# Editing a nanobody against Carrier domain-containing protein

The target is Carrier domain-containing protein from Lachnospiraceae bacterium.

Target sequence: MGEYNNMAQYTRDEIKEKTLKIIHNCVPELDGVEITESSVVNTDMGMDSMNFILVICKIEAEFDIKIPNRQWNRLRTFGQLVDAIEKYSKK

Starting nanobody, numbered sequentially along its chain: QVQLVESGGGLVQAGGSLRLSCAASGYTSRIMAIGWFRQAPGKEREGVAAMLIDGDLILYADSVKGRFTISRDKGKNTVYLQMDSLKPEDTATYYCAAVVRLGPGGSSDHWGQGTQVTVSS

Computed backbone of the complex, before any changes:
């Protein structure tokens, strides 16, 4: 075990599981809704705008990553969100 | 370890203005985002306005766009909500909330105790 054994090398399934927990914690309206990679996790409407910031910030903390702010507007589906997490976790 | 204290609430007539303050103290360098939520009796808590602590992104609920402005005084670790053109439906308890980084792999939510805003017709 190296001195840096908390490097975030998550599989896609692990990323999905952790991200779903964050989404359900922040957006209870989605409880009981099946979320697939094509599901819109709606980040551009009034009530969900604040949840969008919370979700992304919690993701950045959970995975110890930074998703550039200019890309936040492009993360409309769960799959796109997971793709971004995978991309920025490889650093 | 982060503490949030809201102030500035009160009773105001429709069309009036109020400015809410949220003073942050403690280990404030770990705050990632801060914002305002509100809850009226019998309704679910809803987001009003939020910002990344560096100010790069600010978002508003549709119901307050053009009337409310969130801003930050980083010298005082204080976030403000300027509320103009107030309506009776803006009546609620307003809460300041922050997302705080705990360290690798974690964050926590911190909430103030709330400040009451009452808009009379």
């Amino acid at each position: 075990m190296g001195e840096y054994n908390n490097m975030a090398q998550y599989t896609r399934d692990e990323i999905k599981e952790k991200t779903l927990k964050i989404i359900h914690n922040c957006v209870p309206e989605l409880d009981g809704v099946e979320i697939t990679e094509s599901s819109v996790v709606n980040t551009d409407m009034g009530m969900d705008s604040m949840n969008f910031i919370l979700v992304i910030c919690k993701i950045e903390a959970e995975f110890d990553i930074k998703i550039p702010n200019r890309q936040w507007n492009r993360l409309r589906t769960f799959g796109q969100l997971v793709d971004a997490i995978e991309k920025y976790s490889k650093k | 370890q982060v503490q949030l204290v809201e102030s500035g609430g009160g009773l105001v007539q429709a069309g009036g203005s109020l400015r809410l303050s949220c003073a942050a103290s403690g280990y404030t360098s770990r705050i990632m985002a801060i914002g305002w939520f509100r809850q009226a009796p019998g309704k679910e808590r809803e987001g009003v306005a939020a910002m990344l602590i560096d100010g790069d992104l600010i978002l508003y609920a549709d119901s307050v766009k053009g009337r409310f402005t969130i801003s930050r005084d980083k010298g005082k670790n204080t976030v403000y909500l300027q509320m103009d053109s107030l309506k009776p439906e803006d009546t609620a308890t307003y809460y300041c909330a922050a997302v705080v980084r705990l360290g690798p792999g974690g964050s926590s939510d911190h909430w103030g105790q709330g400040t009451q805003v009452t808009v009379s017709s």

Every structure and outcome here is a computed prediction, and none has been confirmed by experiment.

## Design 1: G105Y

G105, in the binder's CDR3 loop, makes a backbone hydrogen bond with target A61. What is the expected effect of G105Y on binding?

Result: Binding is expected to stay about the same, so the starting nanobody remains the parent sequence, on which further edits are made. Y105 rests against target F63 and D64, and binder L59 gains contact with target M50, without evident benefit.

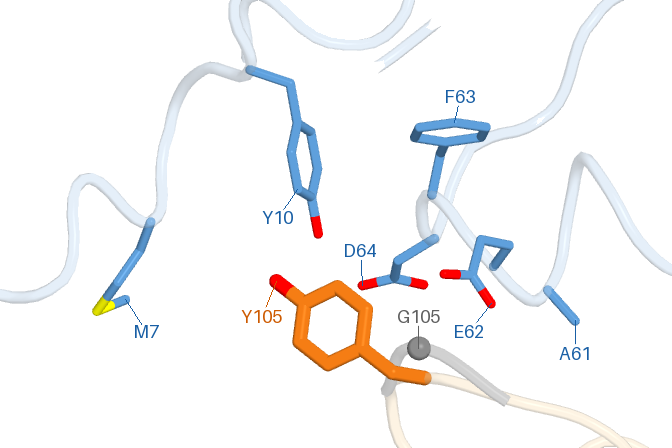
G105Y near target A61, F63 and D64, with the old residue gray, the new one orange and target residues blue. In every panel, a dashed line is a polar contact in that particular model; some don't hold up in repeat predictions, and the text doesn't count them.

## Design 2: A50I

Binder A50, in CDR2, sits against target I53. How does predicted affinity change with A50I?

Result: Predicted affinity rises, and A50I joins the parent sequence. I50 meets target M50 and L54. The larger side chain probably fills this hydrophobic patch better, outweighing the loss of binder G105's hydrogen bond.

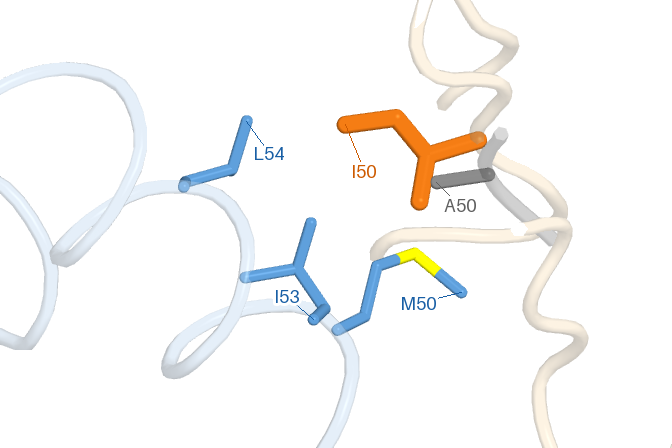
A50I beside target M50, I53 and L54.

## Design 3: S107T

Binder S107, in CDR3, only grazes target K58 and A61. Is S107T predicted to bind more poorly than the parent sequence?

Result: Yes, predicted binding is weaker, and serine stays. T107 presses against target K58, but the backbone hydrogen bond to target A61 passes from binder G106 to G105. Threonine branches close to the backbone and may shift the loop unfavorably.

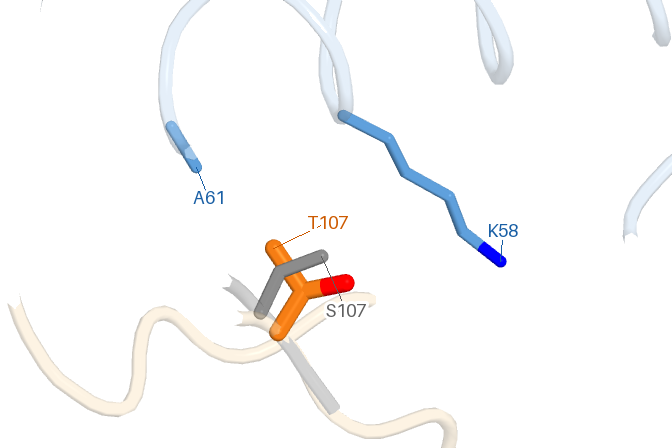
S107T beside target K58 and A61.

## Design 4: A33V

Binder A33, in CDR1, just reaches target C57. What outcome would you anticipate from A33V?

Result: A predicted improvement, and A33V is carried forward. V33 nestles against target L54 and C57, while binder I50 adds contact with target I53. The extra methyl groups likely close a gap over the nonpolar face of the target helix.

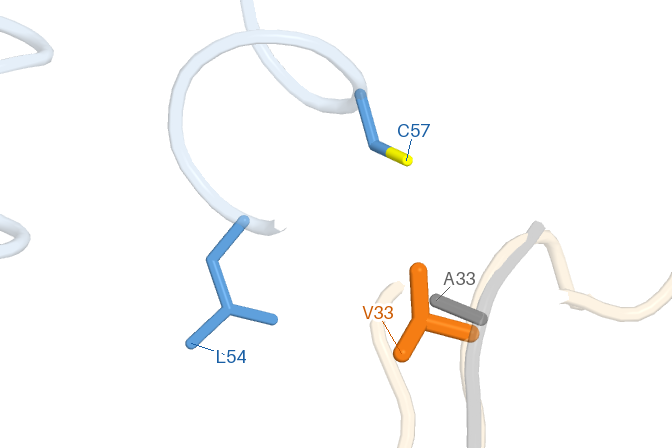
A33V beside target L54 and C57.

## Design 5: G106Y

Binder G106, in CDR3, hydrogen-bonds to target A61, backbone to backbone. Is the nanobody a worse predicted binder after G106Y?

Result: Yes, it is predicted to bind far worse, and glycine stays. Y106 only brushes target A61, and the hydrogen bond moves to binder G105. This close approach may need glycine's small size or backbone flexibility.

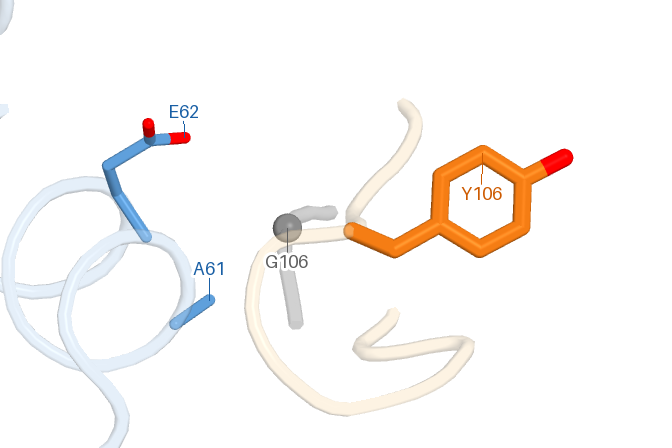
G106Y beside target A61 and E62.

## Design 6: D109E

Binder D109, in CDR3, forms a salt bridge with target K58. What effect is D109E expected to have?

Result: It is expected to diminish binding and is dropped. E109 keeps the salt bridge and also lies against target K58, so the contacts do not explain the decline. The shorter aspartate may simply suit the spacing better.

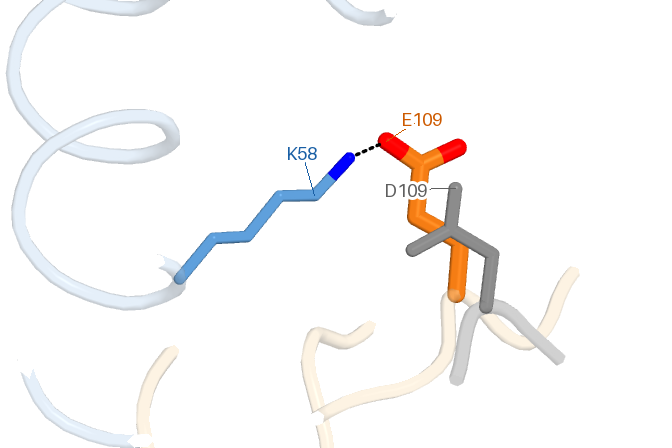
D109E beside target K58.

## Design 7: G105Y

With A50I and A33V in place, binder G105 only skims target A61 and E62. How does predicted affinity respond to G105Y in this setting?

Result: Predicted affinity holds steady, and the edit is not kept. Y105 again lies against target F63 and D64, suggesting that covering this spot adds little.

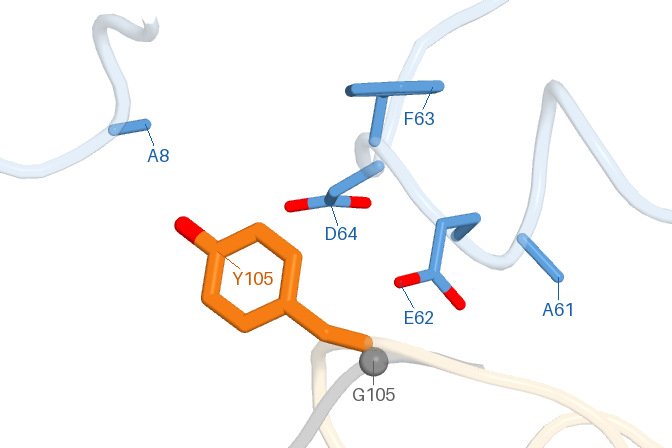
G105Y among target A61, E62, F63 and D64.

## Design 8: R101H

Binder R101, in CDR3, rests on target A61 and forms a salt bridge with target D64. A colleague expects R101H to bind more poorly than the parent sequence; does the prediction agree?

Result: Yes, modelled binding weakens, and arginine stays. H101 keeps the contact with target A61 but loses the salt bridge, while binder G105 regains its backbone hydrogen bond. Shorter and mostly uncharged, histidine probably suits this acidic region less well.

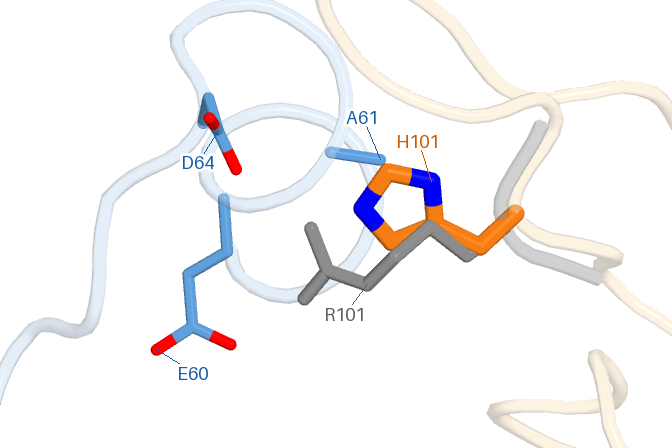
R101H near target E60, A61 and D64.

## Design 9: G103P/G105Y/S107F

In the binder's CDR3, G103 has no lasting target contact, G105 skims target A61 and E62, and S107 grazes target K58 and A61. What would you anticipate from G103P/G105Y/S107F?

Result: A predicted improvement, and all three edits enter the parent sequence. F107 settles against target I22 and K58, Y105 lightly touches target A61, E62 and D64, and P103 has no steady partner. Binder I50 loses contact with target I53. The phenyl ring may bury nonpolar surface and proline may stiffen the loop, but no edit can be credited alone.

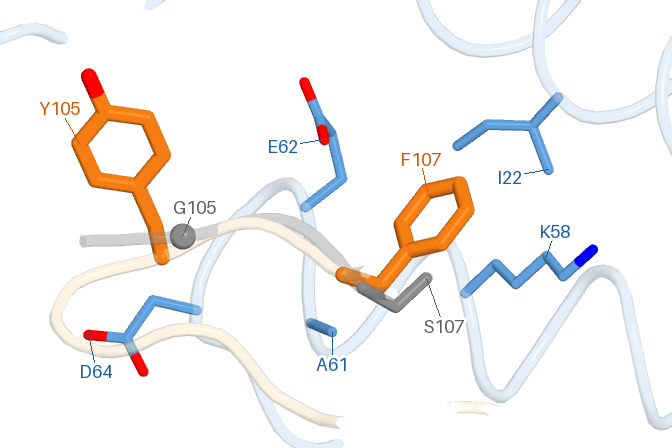
S107F and G105Y near target I22, K58, A61, E62 and D64.

## Design 10: V99A/R101Y/D109W

In the binder's CDR3, V99 lies against target K58, and D109 pairs with that lysine's charge. Binder R101 rests on target A61, now without its salt bridge. Is predicted binding worse after V99A/R101Y/D109W?

Result: Yes, it is predicted to be far worse, and the edits are discarded. No reliable bound arrangement emerges, so new contacts cannot be read. Losing both packing and charge pairing around target K58 is a plausible cause, though R101Y may contribute.

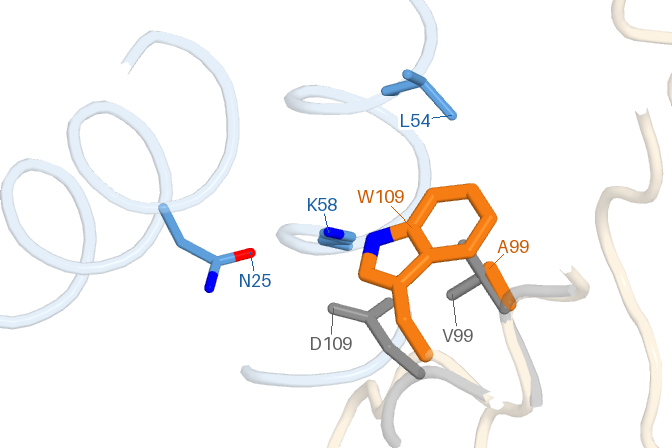
D109W and V99A, laid onto the parent's pose, near target N25, L54 and K58.

## Design 11: L57I/V99L/G106Y

Binder L57, in CDR2, contacts target I53. In CDR3, V99 contacts target K58 and G106 hydrogen-bonds to target A61. What is the expected effect of L57I/V99L/G106Y?

Result: It is expected to diminish binding greatly and is not kept. I57 merely grazes target N69, L99 meets target C57 and K58, and Y106 loses the hydrogen bond. Binder D54 gains a salt bridge with target K66, and target A61 exchanges contact with binder M32 for F107. G106Y, damaging alone in design 5, may account for much of the loss.

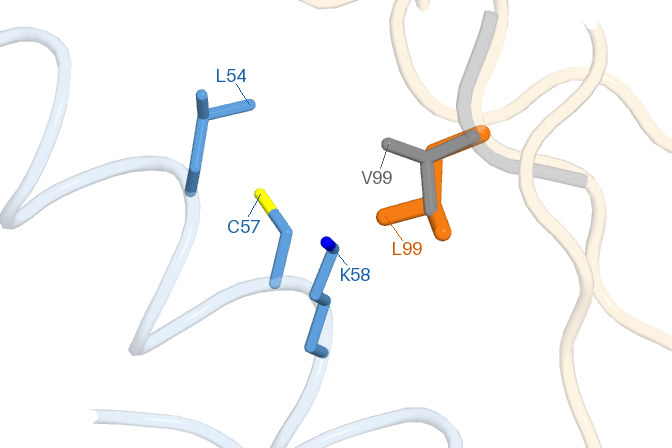
V99L beside target L54, C57 and K58.

## Design 12: F107Y

Binder F107, in CDR3, lies against target I22 and K58. What happens to predicted affinity with F107Y?

Result: Predicted affinity holds steady, and phenylalanine stays. Y107 keeps the same partners, suggesting that the ring does the work and the hydroxyl is merely tolerated.

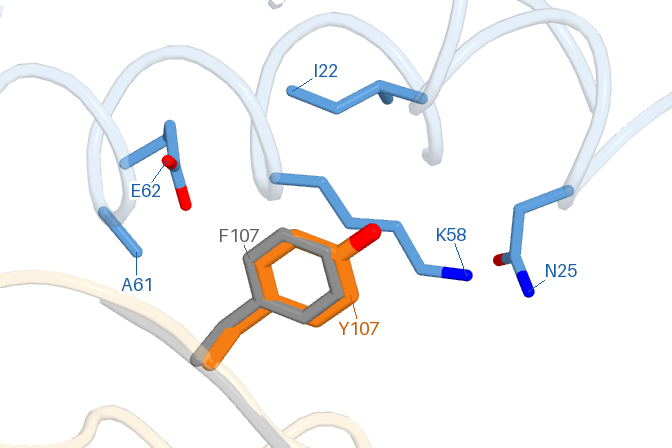
F107Y near target I22, N25 and K58.

## Design 13: Y105F

Binder Y105, in CDR3, lightly touches target A61, E62 and D64. Would a colleague be right to expect poorer binding from Y105F?

Result: No, predicted binding is comparable, and tyrosine stays. F105 brushes the same residues and target Y10. In so loose a contact, the hydroxyl appears to matter little.

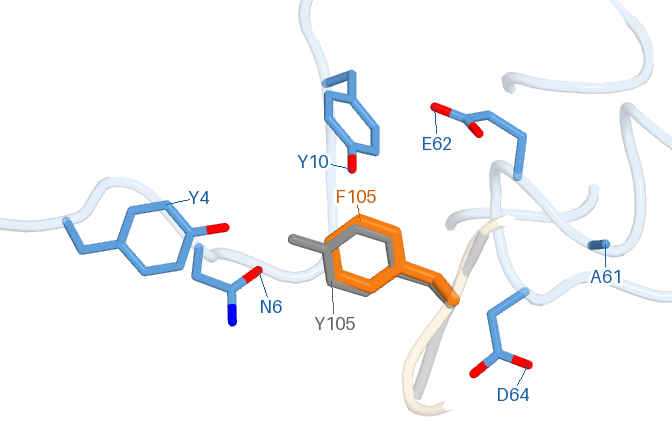
Y105F near target Y10, A61, E62 and D64.

## Design 14: I50A/V99I/F107S

Binder I50, in CDR2, meets target M50 and L54. In CDR3, V99 meets target K58, and F107 meets target I22 and K58. If you tried I50A/V99I/F107S, what would you anticipate?

Result: A large predicted decline, so the parent sequence stands. A50 has no lasting contact and S107 only grazes target K58 and A61, although I99 reaches target L54 and K58. Shrinking two hydrophobic side chains probably leaves gaps, but the edits' shares cannot be separated.

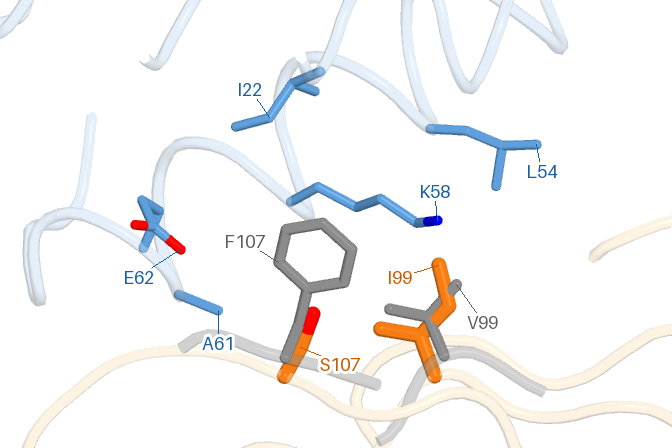
F107S and V99I near target I22, L54, K58 and A61.

## Design 15: L52M

Binder L52, in CDR2, sits against target I53, C57 and W72. Is the nanobody a worse predicted binder after L52M?

Result: No, it is predicted to bind about the same, and leucine stays. M52 touches the same residues, so this patch seems to accept either nonpolar shape.

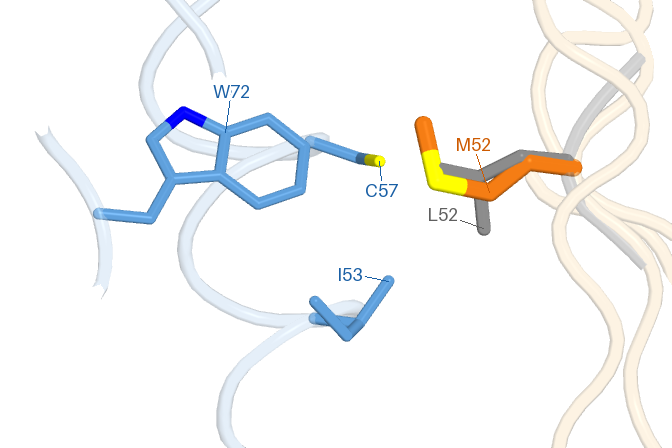
L52M beside target I53, C57 and W72.

## Design 16: M32Y/Y105I/F107D

Binder M32, in CDR1, rests on target C57 and A61. In CDR3, Y105 skims target A61, E62 and D64, and F107 contacts target I22 and K58. What effect is expected from M32Y/Y105I/F107D?

Result: Binding is expected to weaken sharply, and the edits are dropped. Y32 contacts target C57 and hydrogen-bonds to target E60, I105 grazes target K18, and D107 finds no steady partner. Binder L57 gains target W72, but binder I50 loses target L54, and binder L52 loses target I53 and W72. Together the edits appear to loosen the hydrophobic packing.

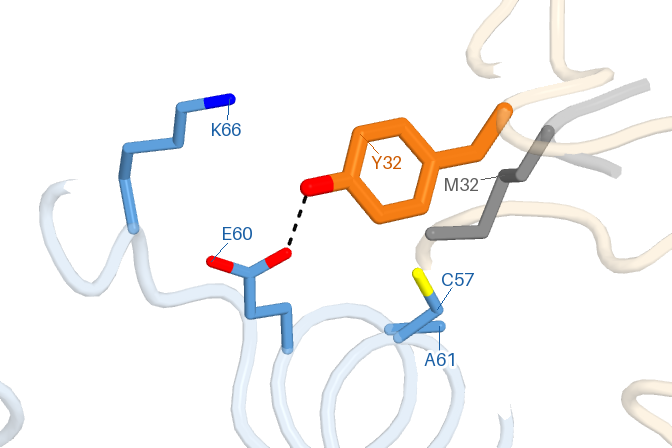
M32Y near target C57, E60, A61 and K66.

## Design 17: L59I/P104V/F107M

Binder L59, in CDR2, covers target S49, M50 and I53. In CDR3, P104 brushes target D64, and F107 contacts target I22 and K58. How does predicted affinity change with L59I/P104V/F107M?

Result: Predicted affinity falls steeply, and the parent sequence is unchanged. The binder cannot be placed with confidence, so contacts offer no explanation. Altered packing or a looser loop without P104 could each contribute.

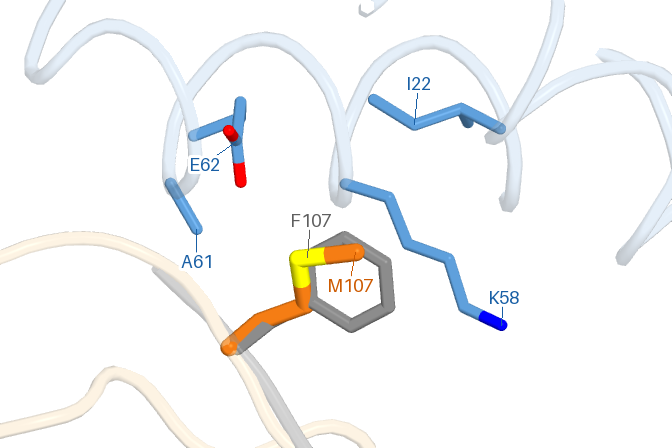
F107M near target I22, K58, A61 and E62.

## Design 18: D109L

Binder D109, in CDR3, still forms its salt bridge with target K58. Is it true that D109L is predicted to bind more poorly than the parent sequence?

Result: Yes, predicted binding is far poorer, and aspartate stays. The modelled complex is too uncertain to show contacts. Leucine is similar in shape but uncharged, which points to the lost salt bridge as the likely cause.

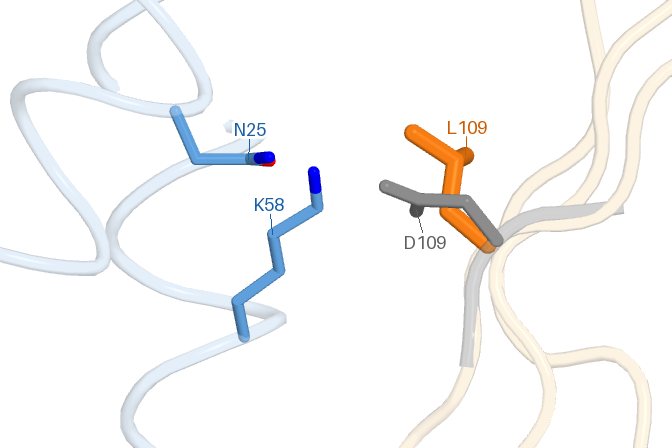
D109L, laid onto the parent's pose, near target N25 and K58.

## Design 19: V99K

Binder V99, in CDR3, lies against target K58. What outcome would you anticipate from V99K?

Result: A large predicted decline, and valine stays. No trustworthy bound position is found. Lysine would put a long, positively charged side chain beside target K58, probably causing repulsion and crowding.

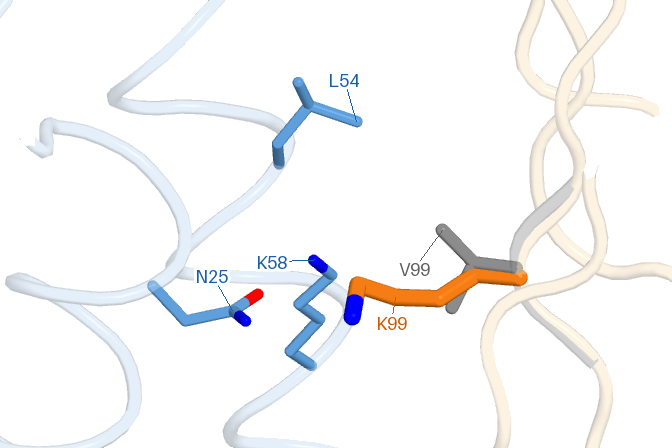
V99K, laid onto the parent's pose, near target N25, L54 and K58.

## What does this target want from a binder?

The best design carries A33V/A50I/G103P/G105Y/S107F. It is predicted to bind far better than the starting nanobody, with a confidently modelled interface.

Final sequence: QVQLVESGGGLVQAGGSLRLSCAASGYTSRIMVIGWFRQAPGKEREGVAIMLIDGDLILYADSVKGRFTISRDKGKNTVYLQMDSLKPEDTATYYCAAVVRLPPYGFSDHWGQGTQVTVSS

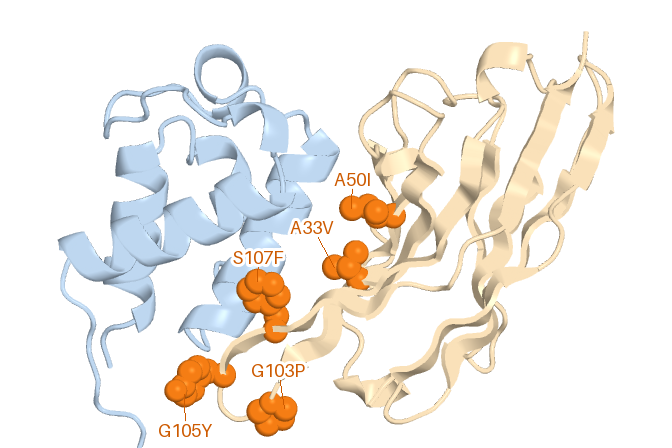
The final complex, with the target pale blue, the binder pale orange and side chains that differ from the start as orange spheres.

The predictions favor hydrophobic side chains over the helical face formed by target M50, I53, L54 and C57. Binder V33 and I50 each outperform alanine there, alongside M32, L57, L59 and either leucine or methionine at 52.

Around target K58, they favor aspartate at binder position 109 for the salt bridge, a compact nonpolar valine at 99, and an aromatic ring at 107 that also reaches target I22, although the ring's benefit appears only alongside other edits. Near target A61, they favor binder G106 with its backbone hydrogen bond, and arginine over histidine at 101. Binder position 105 is tolerant, with glycine, tyrosine and phenylalanine faring alike where compared.

The predictions argue against bulk at binder position 106, positive charge at 99, threonine in place of serine at 107, and lengthening or removing the acid at 109. Added contacts alone do not assure better predicted binding: the favored designs fill nonpolar gaps while keeping the salt bridge to target K58 and the backbone bond from binder G106 to target A61.